Biochemist: This site on a bacterial polyketide cyclase mixes hydrophobic side chains with charged ones and polar backbone. How does a nanobody cover the greasy parts without stranding polar groups away from water?

The target sequence: MSIANTWGTSPEERRLSYPCDRLIAHPADSLYRGVTIDASPQTVFRWLCQMGVAPYSYDWIDNCGRKSPRALTPGLEDLVVGQDVMEIFQLADFAYDQHLTLRIKANSRAQRLFGDIAVSYLIVAKGARSCRLLVKLVVQPPPGVWGKLTRSLLPWGDLIMMRRQLLNFKQLAERRGIEGHSHLG

The starting nanobody: QVQLQESGGGLVQAGGSLRLSCTVSGRIAEYYTMGWFRQAAGKGREFVAAMFWALGGTYHTDSVKGRFTISKDSAKNTMYLQMNSLKPEDTAVYYCAHNRRLIEDFSESMFDNWGQGTQVTVSS

Computed backbone of the complex, before any changes:
Amino acid sequence: MSIANTWGTSPEERRLSYPCDRLIAHPADSLYRGVTIDASPQTVFRWLCQMGVAPYSYDWIDNCGRKSPRALTPGLEDLVVGQDVMEIFQLADFAYDQHLTLRIKANSRAQRLFGDIAVSYLIVAKGARSCRLLVKLVVQPPPGVWGKLTRSLLPWGDLIMMRRQLLNFKQLAERRGIEGHSHLG
Amino acid sequence: QVQLQESGGGLVQAGGSLRLSCTVSGRIAEYYTMGWFRQAAGKGREFVAAMFWALGGTYHTDSVKGRFTISKDSAKNTMYLQMNSLKPEDTAVYYCAHNRRLIEDFSESMFDNWGQGTQVTVSS
């Protein structure tokens, strides 16, 4: 398995059953990402909810040059299944402080281009102030030659963008005393 | 909140097998951690095995690896500990434990709810 498929995860973490596994029955590929974040599961989950307003990867590539907010945006923790996330996804399922699971929008240009994709962000506590943030993507690429090309390139493209996203969430969640505690009910 | 009921303990000869059960009732989230601990006479409670309920991950302490297997029956909300090749040093009160979060820190303090325990005695 290449690092594009497994970045930052252990074999044990890759053997877990992720919520996204229930969404795509026969995926062609599974991609795994993981980082350790020295923050509580609750803090990490609040930053995951921020995907409702920005992707937190490379803003000049996937956010039209707009900056992803460095403070928590009020109201994003009021989750509704079906809400838009990061332009091309919808929220498919969640459990507070434990996971967010996304599915690429059905019948969208993104789905025709990249295929069917489900993504689970999973939080596993390692202690009171430390956790593993794990991500699994399950992918069913589009048929034909385009699908073969997508299957070869998507793991690397996703690694580039998602590694930045996860490191940004790590940096933001590990901040103490100022921005990480700011939100309104 | 969550209530735990253990069963299946007893007396067995060395080399024998037992299966412990822990039935979970009350308000149960989908993603939680279940564990087995044991306490030998005069000792503190020690971790034996754990599992993530929905995720399927299992963990065992080194001294029981290959001999004990943690499993579940989701329809009955019951966790099991299959104990094979039992040794006299496995003699202890075995406790079922629950945490409402996914945790990989299996220290006693990380678990919220506990059963009353079931005695396992392994004779030589």
């Amino acid at each position: 398995m290449s690092i594009a498929n497994t970045w930052g995860t252990s074999p044990e973490e890759r053997r877990l059953s992720y919520p996204c596994d229930r969404l795509i029955a026969h995926p062609a590929d599974s991609l795994y990402r993981g980082v350790t974040i020295d923050a509580s599961p609750q803090t990490v989950f609040r930053w995951l909810c921020q995907m409702g307003v920005a992707p937190y990867s490379y803003d000049w590539i996937d956010n039209c040059g707009r900056k992803s907010p460095r403070a928590l945006t009020p109201g994003l923790e009021d989750l509704v299944v079906g809400q838009d996330v990061m332009e091309i996804f919808q929220l498919a399922d969640f459990a507070y402080d434990q996971h967010l699971t996304l599915r690429i929008k059905a019948n969208s240009r993104a789905q025709r281009l990249f295929g069917d994709i489900a993504v689970s962000y999973l939080i596993v506590a390692k202690g009171a102030r430390s956790c593993r943030l794990l991500v699994k993507l399950v992918v069913q690429p589009p048929p034909g030659v385009w699908g073969k090309l997508t299957r070869s390139l998507l793991p690397w493209g996703d690694l580039i963008m998602m590694r930045r996203q996860l490191l940004n969430f790590k940096q933001l969640a590990e901040r103490r005393g100022i921005e990480g505690h700011s939100h309104l009910g | 909140q969550v209530q735990l009921q253990e069963s299946g303990g007893g007396l067995v000869q060395a080399g024998g097998s037992l299966r412990l059960s822990c039935t979970v009732s009350g308000r149960i989230a989908e993603y939680y951690t279940m564990g087995w601990f044991r306490q030998a006479a005069g000792k503190g409670r020690e971790f034996v095995a754990a599992m993530f309920w929905a995720l399927g991950g299992t963990y065992h302490t080194d001294s029981v690896k290959g001999r004990f297997t943690i499993s579940k029956d989701s329809a009955k909300n019951t966790m099991y500990l299959q104990m094979n090749s039992l040794k006299p040093e496995d003699t202890a009160v075995y406790y079922c434990a629950h945490n409402r979060r996914l945790i990989e820190d299996f220290s006693e303090s990380m678990f919220d709810n506990w059963g009353q325990g079931t005695q396992v005695t392994v004779s030589s």

Structural biologist: We can compare designs, though every structure and outcome here is computed, not measured. Each modifies the parent sequence, meaning the best so far. Mutations are always in the binder, and numbering runs sequentially along each chain.

Biochemist: Is Y59N with R101Y and E104S affinity-enhancing, affinity-reducing or neutral?

Structural biologist: Affinity-reducing, by prediction. In the binder's CDR3 loop, R101 and E104 start with salt bridges to target D97 and K126, while Y59 in CDR2 has no steady partner. Losing those charges may matter, but the variant cannot be placed reliably, so the cause is unclear.

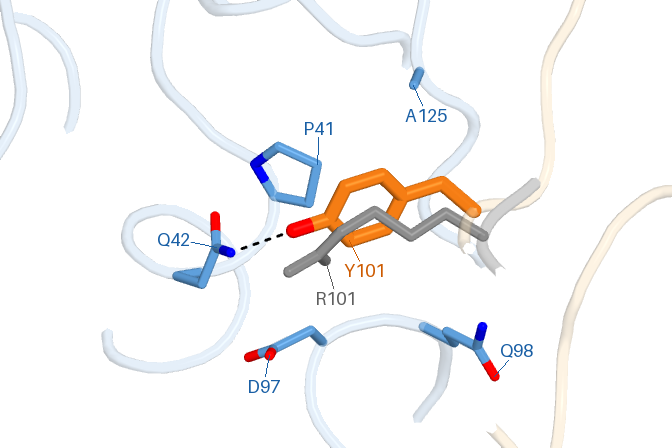
R101Y is shown with the old side chain gray, the new one orange, and target P41, D97 and A125 blue. The close-ups each come from a single predicted structure, whose polar contacts are dashed; some don't hold up in repeat predictions, and the text doesn't count them.

Biochemist: Is I103T with E104L an upgrade?

Structural biologist: Yes, a large predicted upgrade, and both carry forward. T103 only grazes target A125, where isoleucine packed. L104 keeps glutamate's contact with target V124 and its backbone hydrogen bond to A125. It gives up the K126 salt bridge but removes a negative charge beside target E13. That relief may help, though neither mutation is isolated.

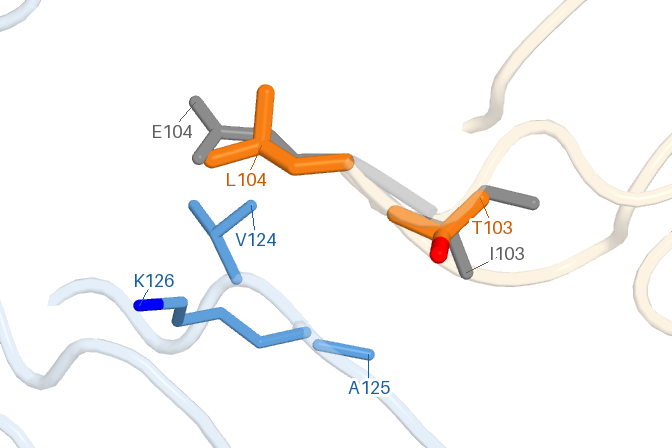
E104L and I103T appear beside target V124, A125 and K126.

Biochemist: Give me a call on Y31L, F52Y and L104E: keep, cut or indifferent?

Structural biologist: Cut; predicted binding worsens sharply. In CDR1, L31 loses tyrosine's hydrogen bond to target R22 and its packing against P19 and A95. In CDR2, Y52 retains target L16 but loses V124. E104 keeps the backbone bond while returning a charge to hydrophobic V124.

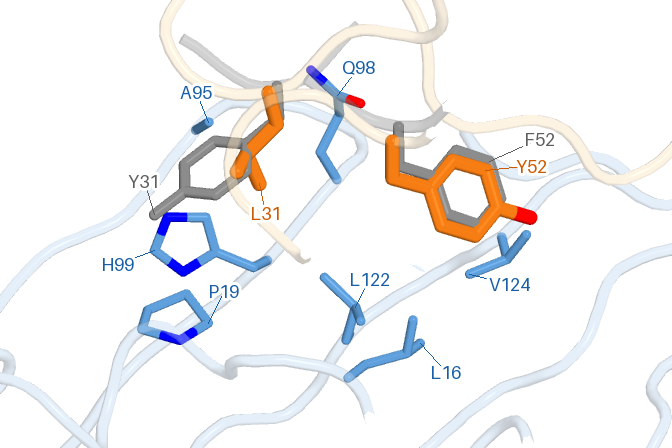
Y31L and F52Y appear with target L16, P19, A95, H99 and V124.

Biochemist: How would you classify Y32P, G57N and R101Y?

Structural biologist: Affinity-enhancing in the model, so this becomes the parent sequence. Where glycine brushed target L16, N57 rests against it and hydrogen-bonds to the R15 and S17 backbone, a job that suits an amide. Y101 covers target P41 and A125, replacing an arginine by now only loosely engaged. P32, like Y32, has no steady contact. The gains apparently outweigh binder E30 and Y31 losing their bonds to target R22.

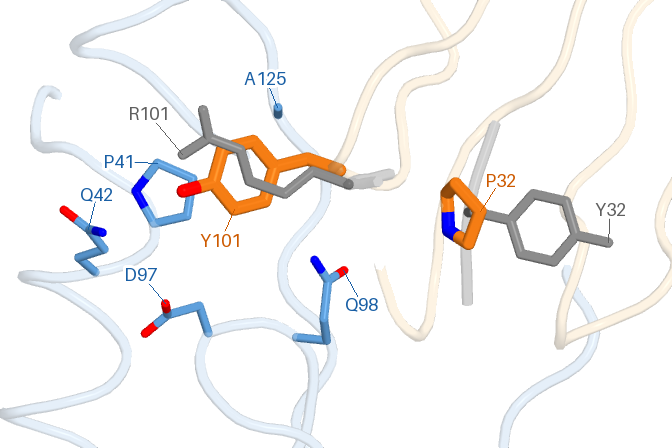
R101Y and Y32P appear with target P41, Q42, Q98 and A125.

Biochemist: Does F52R with L104Y improve on that?

Structural biologist: No, it's a steep predicted downgrade. The parent sequence sets F52 against target L16 and L104 against target E12. Charged arginine seems a poor partner for leucine, but there is no dependable model of the new complex.

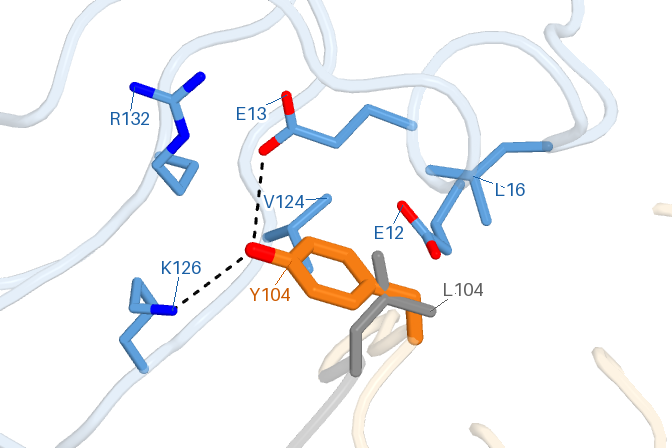
L104Y appears with target E12, E13, L16 and V124.

Biochemist: Keep or cut Y31F, L102W and L104G?

Structural biologist: Cut; expected binding is far weaker. Phenylalanine lacks the hydroxyl of Y31, which hydrogen-bonds to target H99. Tryptophan adds bulk where L102 meets target L122, and glycine removes the side chain touching E12. Any could contribute, since the variant's placement is uncertain.

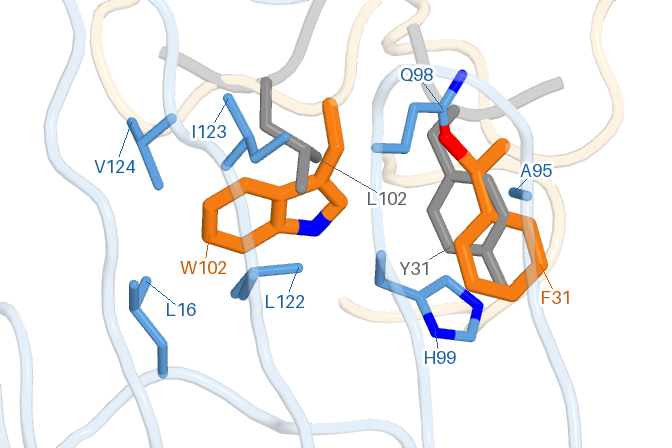
L102W and Y31F appear with target A95, H99, L122 and V124.

Biochemist: Which way do E30Q, Y31E and Y101L move affinity?

Structural biologist: Strongly downward, by prediction. Q30 still touches target A95, and L101 still covers P41 and A125. E31, however, retains only target Q98, losing A95 and H99. I suspect the missing aromatic ring, although binder N57 also loses its bond to target R15.

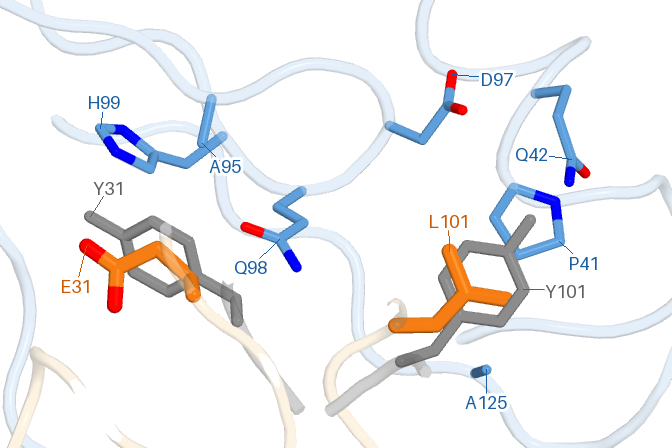
Y101L and Y31E appear with target P41, A95, Q98, H99 and A125.

Biochemist: Are E30D, L102F and L104Y an upgrade?

Structural biologist: No, a large computed downgrade. The shorter D30 loses target A95. F102 adds target Q98 and V124, and Y104 trades E12 for E13 and V124. Meanwhile, hydrogen bonds to target H99 and R15 disappear, so the larger rings may shift the binder's seating.

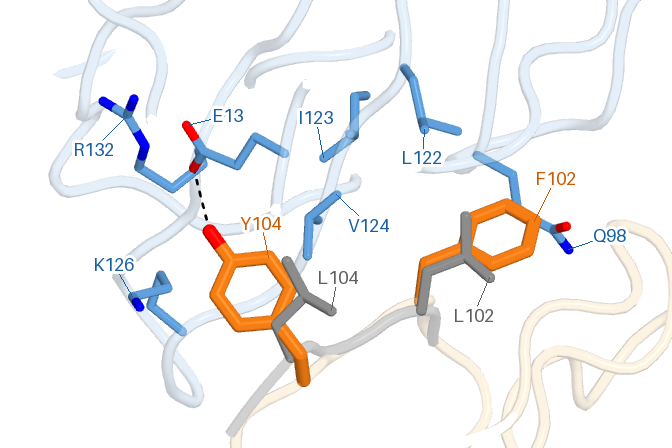
L102F and L104Y appear with target E13, Q98, L122 and V124.

Biochemist: Your call on N57R, T103W and M110Q?

Structural biologist: Cut; modelled binding falls a long way. In the parent sequence, N57 and T103 hydrogen-bond to target backbone, and M110 lies across target A125, K126 and G127. Bulky replacements at 57 and 103 may not fit so close to backbone, but no trustworthy arrangement emerges to show it.

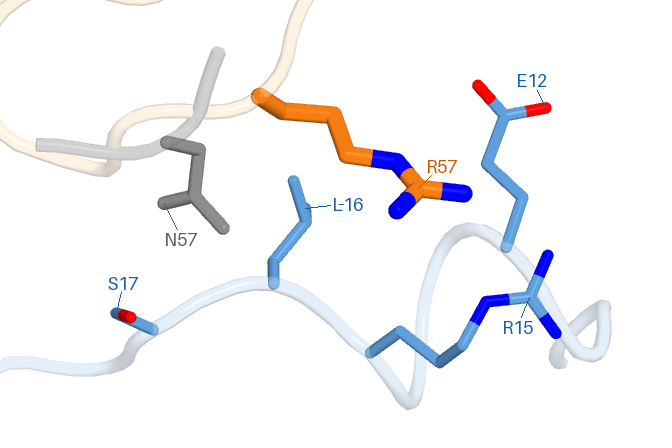
N57R appears beside target R15, L16 and S17.

Biochemist: Classify the E30V, L55S and N57T design.

Structural biologist: Strongly affinity-reducing, as predicted here. V30 preserves the contact with target A95. L55 had packed against target S17 and P19, and N57 had bonded to that loop's backbone, whereas S55 and T57 merely skim S17. Both are probably too short.

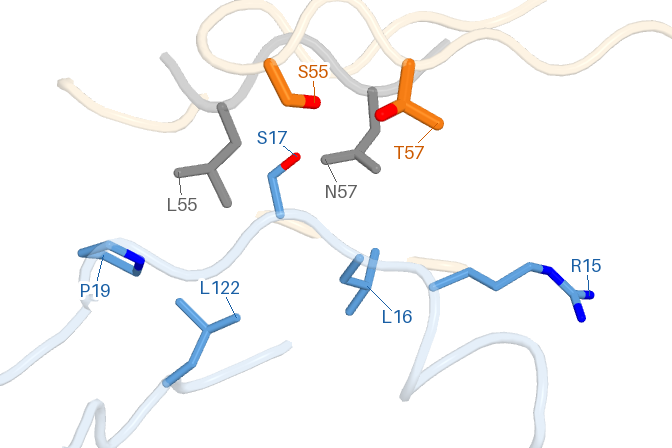
N57T and L55S appear with target R15, L16, S17 and P19.

Biochemist: Do Y31I, F52G and L102I beat the parent sequence?

Structural biologist: No, it's a predicted downgrade. I31 lets go of target A95, Q98 and H99, and G52 leaves L16. I102 keeps its backbone bond to target A125 but swaps L122 for Q98. New contacts from binder P32 and Y101 seemingly cannot replace two aromatic rings.

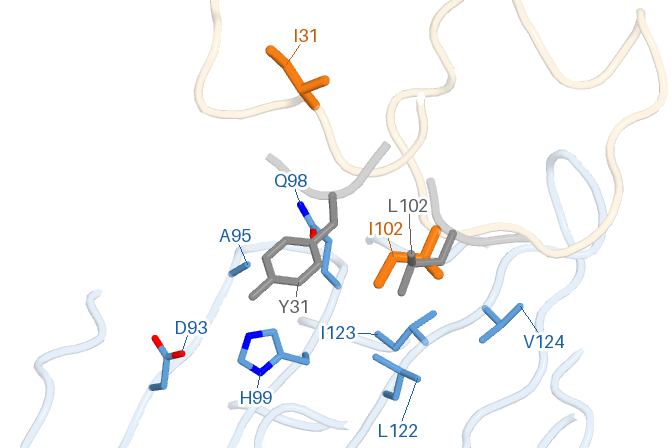
L102I and Y31I appear with target A95, Q98, H99 and L122.

Biochemist: F52N with L55S: keep, cut or indifferent?

Structural biologist: Cut; computed binding is much worse. These small polar residues make only glancing contact with target L16 and S17, where their predecessors packed. Even the unchanged N57 loses its backbone bonds there, suggesting that its hydrophobic neighbours hold it in position.

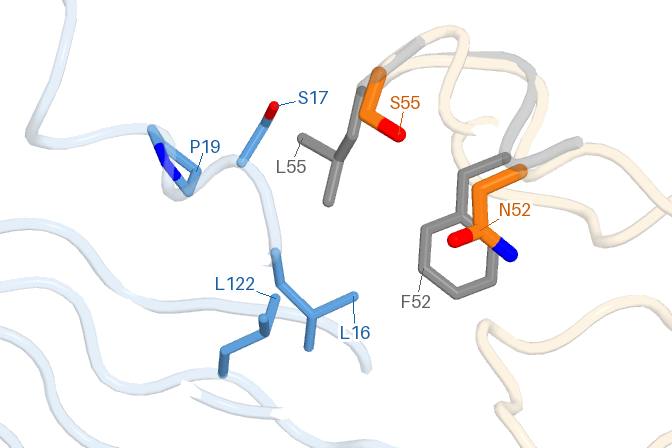
L55S and F52N appear with target L16, S17 and P19.

Biochemist: Is Y101V with L104F enhancing, reducing or neutral?

Structural biologist: It greatly reduces predicted affinity. V101 keeps target A125 but no longer reaches P41. F104 spreads from target E12 onto E13, L16 and V124, while binder M110 loses A125 and K126. Wider contact at one position need not improve the whole interface.

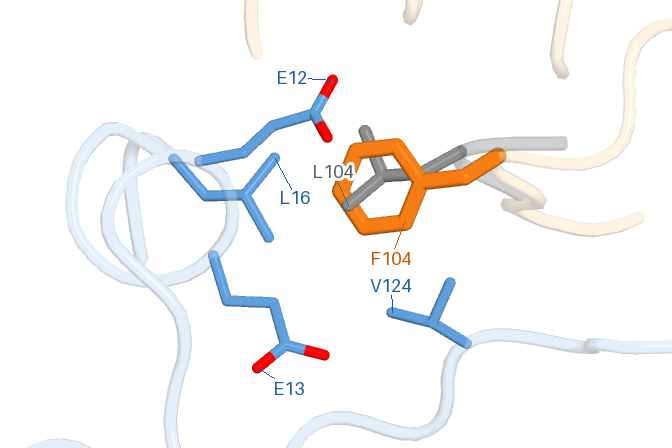
L104F appears with target E12, E13, L16 and V124.

Biochemist: Would M34L, L102V and T103I be an upgrade?

Structural biologist: Yes, a predicted upgrade, and all three carry forward. V102 moves from target L122 to V124, preserving the backbone bond to A125. I103 replaces threonine's hydrogen bond with packing against A125, and binder L104 gains target E13 and V124. Position 34 has no steady contact before or after. Beta-branched residues favour extended backbone, which may suit this strand, though the earlier L102I design shows that branching is no guarantee.

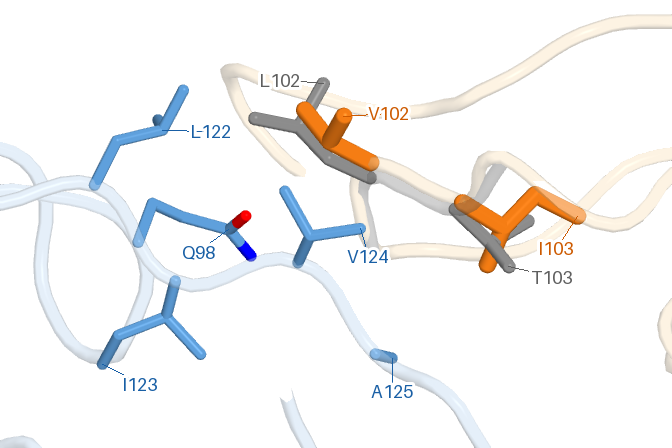
L102V and T103I appear beside target L122, V124 and A125.

Biochemist: What's the call on Y101S, V102L and L104Y?

Structural biologist: Cut; expected binding drops steeply. S101 loses tyrosine's packing against target P41 and A125 and its hydrogen bond to Q42. L102 regains target L122. Y104 keeps V124 and gains K126 and a backbone bond to A125, but abandons E12, E13 and L16. The losses at 101 and 104 plausibly dominate.

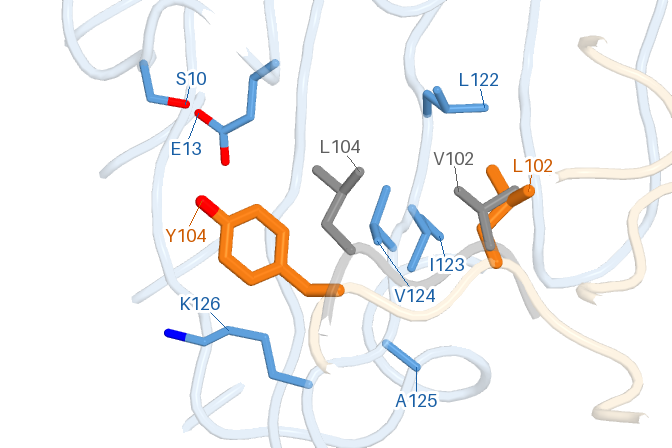
L104Y and V102L appear with target E13, L122, V124, A125 and K126.

Biochemist: Which design is best overall?

Structural biologist: The one carrying Y32P, M34L, G57N, R101Y, L102V and E104L. It is predicted to bind far better than the start, with a confidently modelled interface.

Its sequence: QVQLQESGGGLVQAGGSLRLSCTVSGRIAEYPTLGWFRQAAGKGREFVAAMFWALGNTYHTDSVKGRFTISKDSAKNTMYLQMNSLKPEDTAVYYCAHNRYVILDFSESMFDNWGQGTQVTVSS

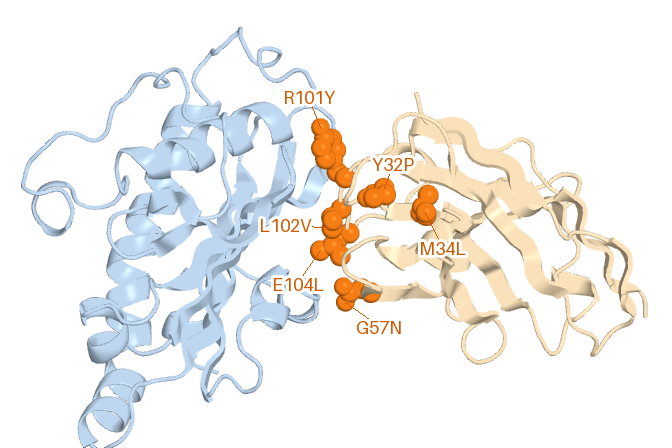
The final complex shows the target pale blue, the binder pale orange, and side chains changed from the start as orange spheres.

Biochemist: So what does this target want from a binder?

Structural biologist: The predictions favour hydrophobic packing around uncharged hydrogen bonds. Binder Y31 covers target A95, Q98 and H99, while Y101 covers P41 and bonds to Q42. Binder F52 and L55 pack along the target loop around L16, whose backbone accepts the partnership of N57's amide. Aliphatic V102, I103 and L104 follow the target strand at V124 and A125, with V102 pairing backbone to backbone.

They disfavour designs that remove the ring at 31, put small or polar residues at 52 and 55, shrink 101, or place glutamate or an aromatic ring at 104. Because the mutations come in groups, each single-position preference remains an inference.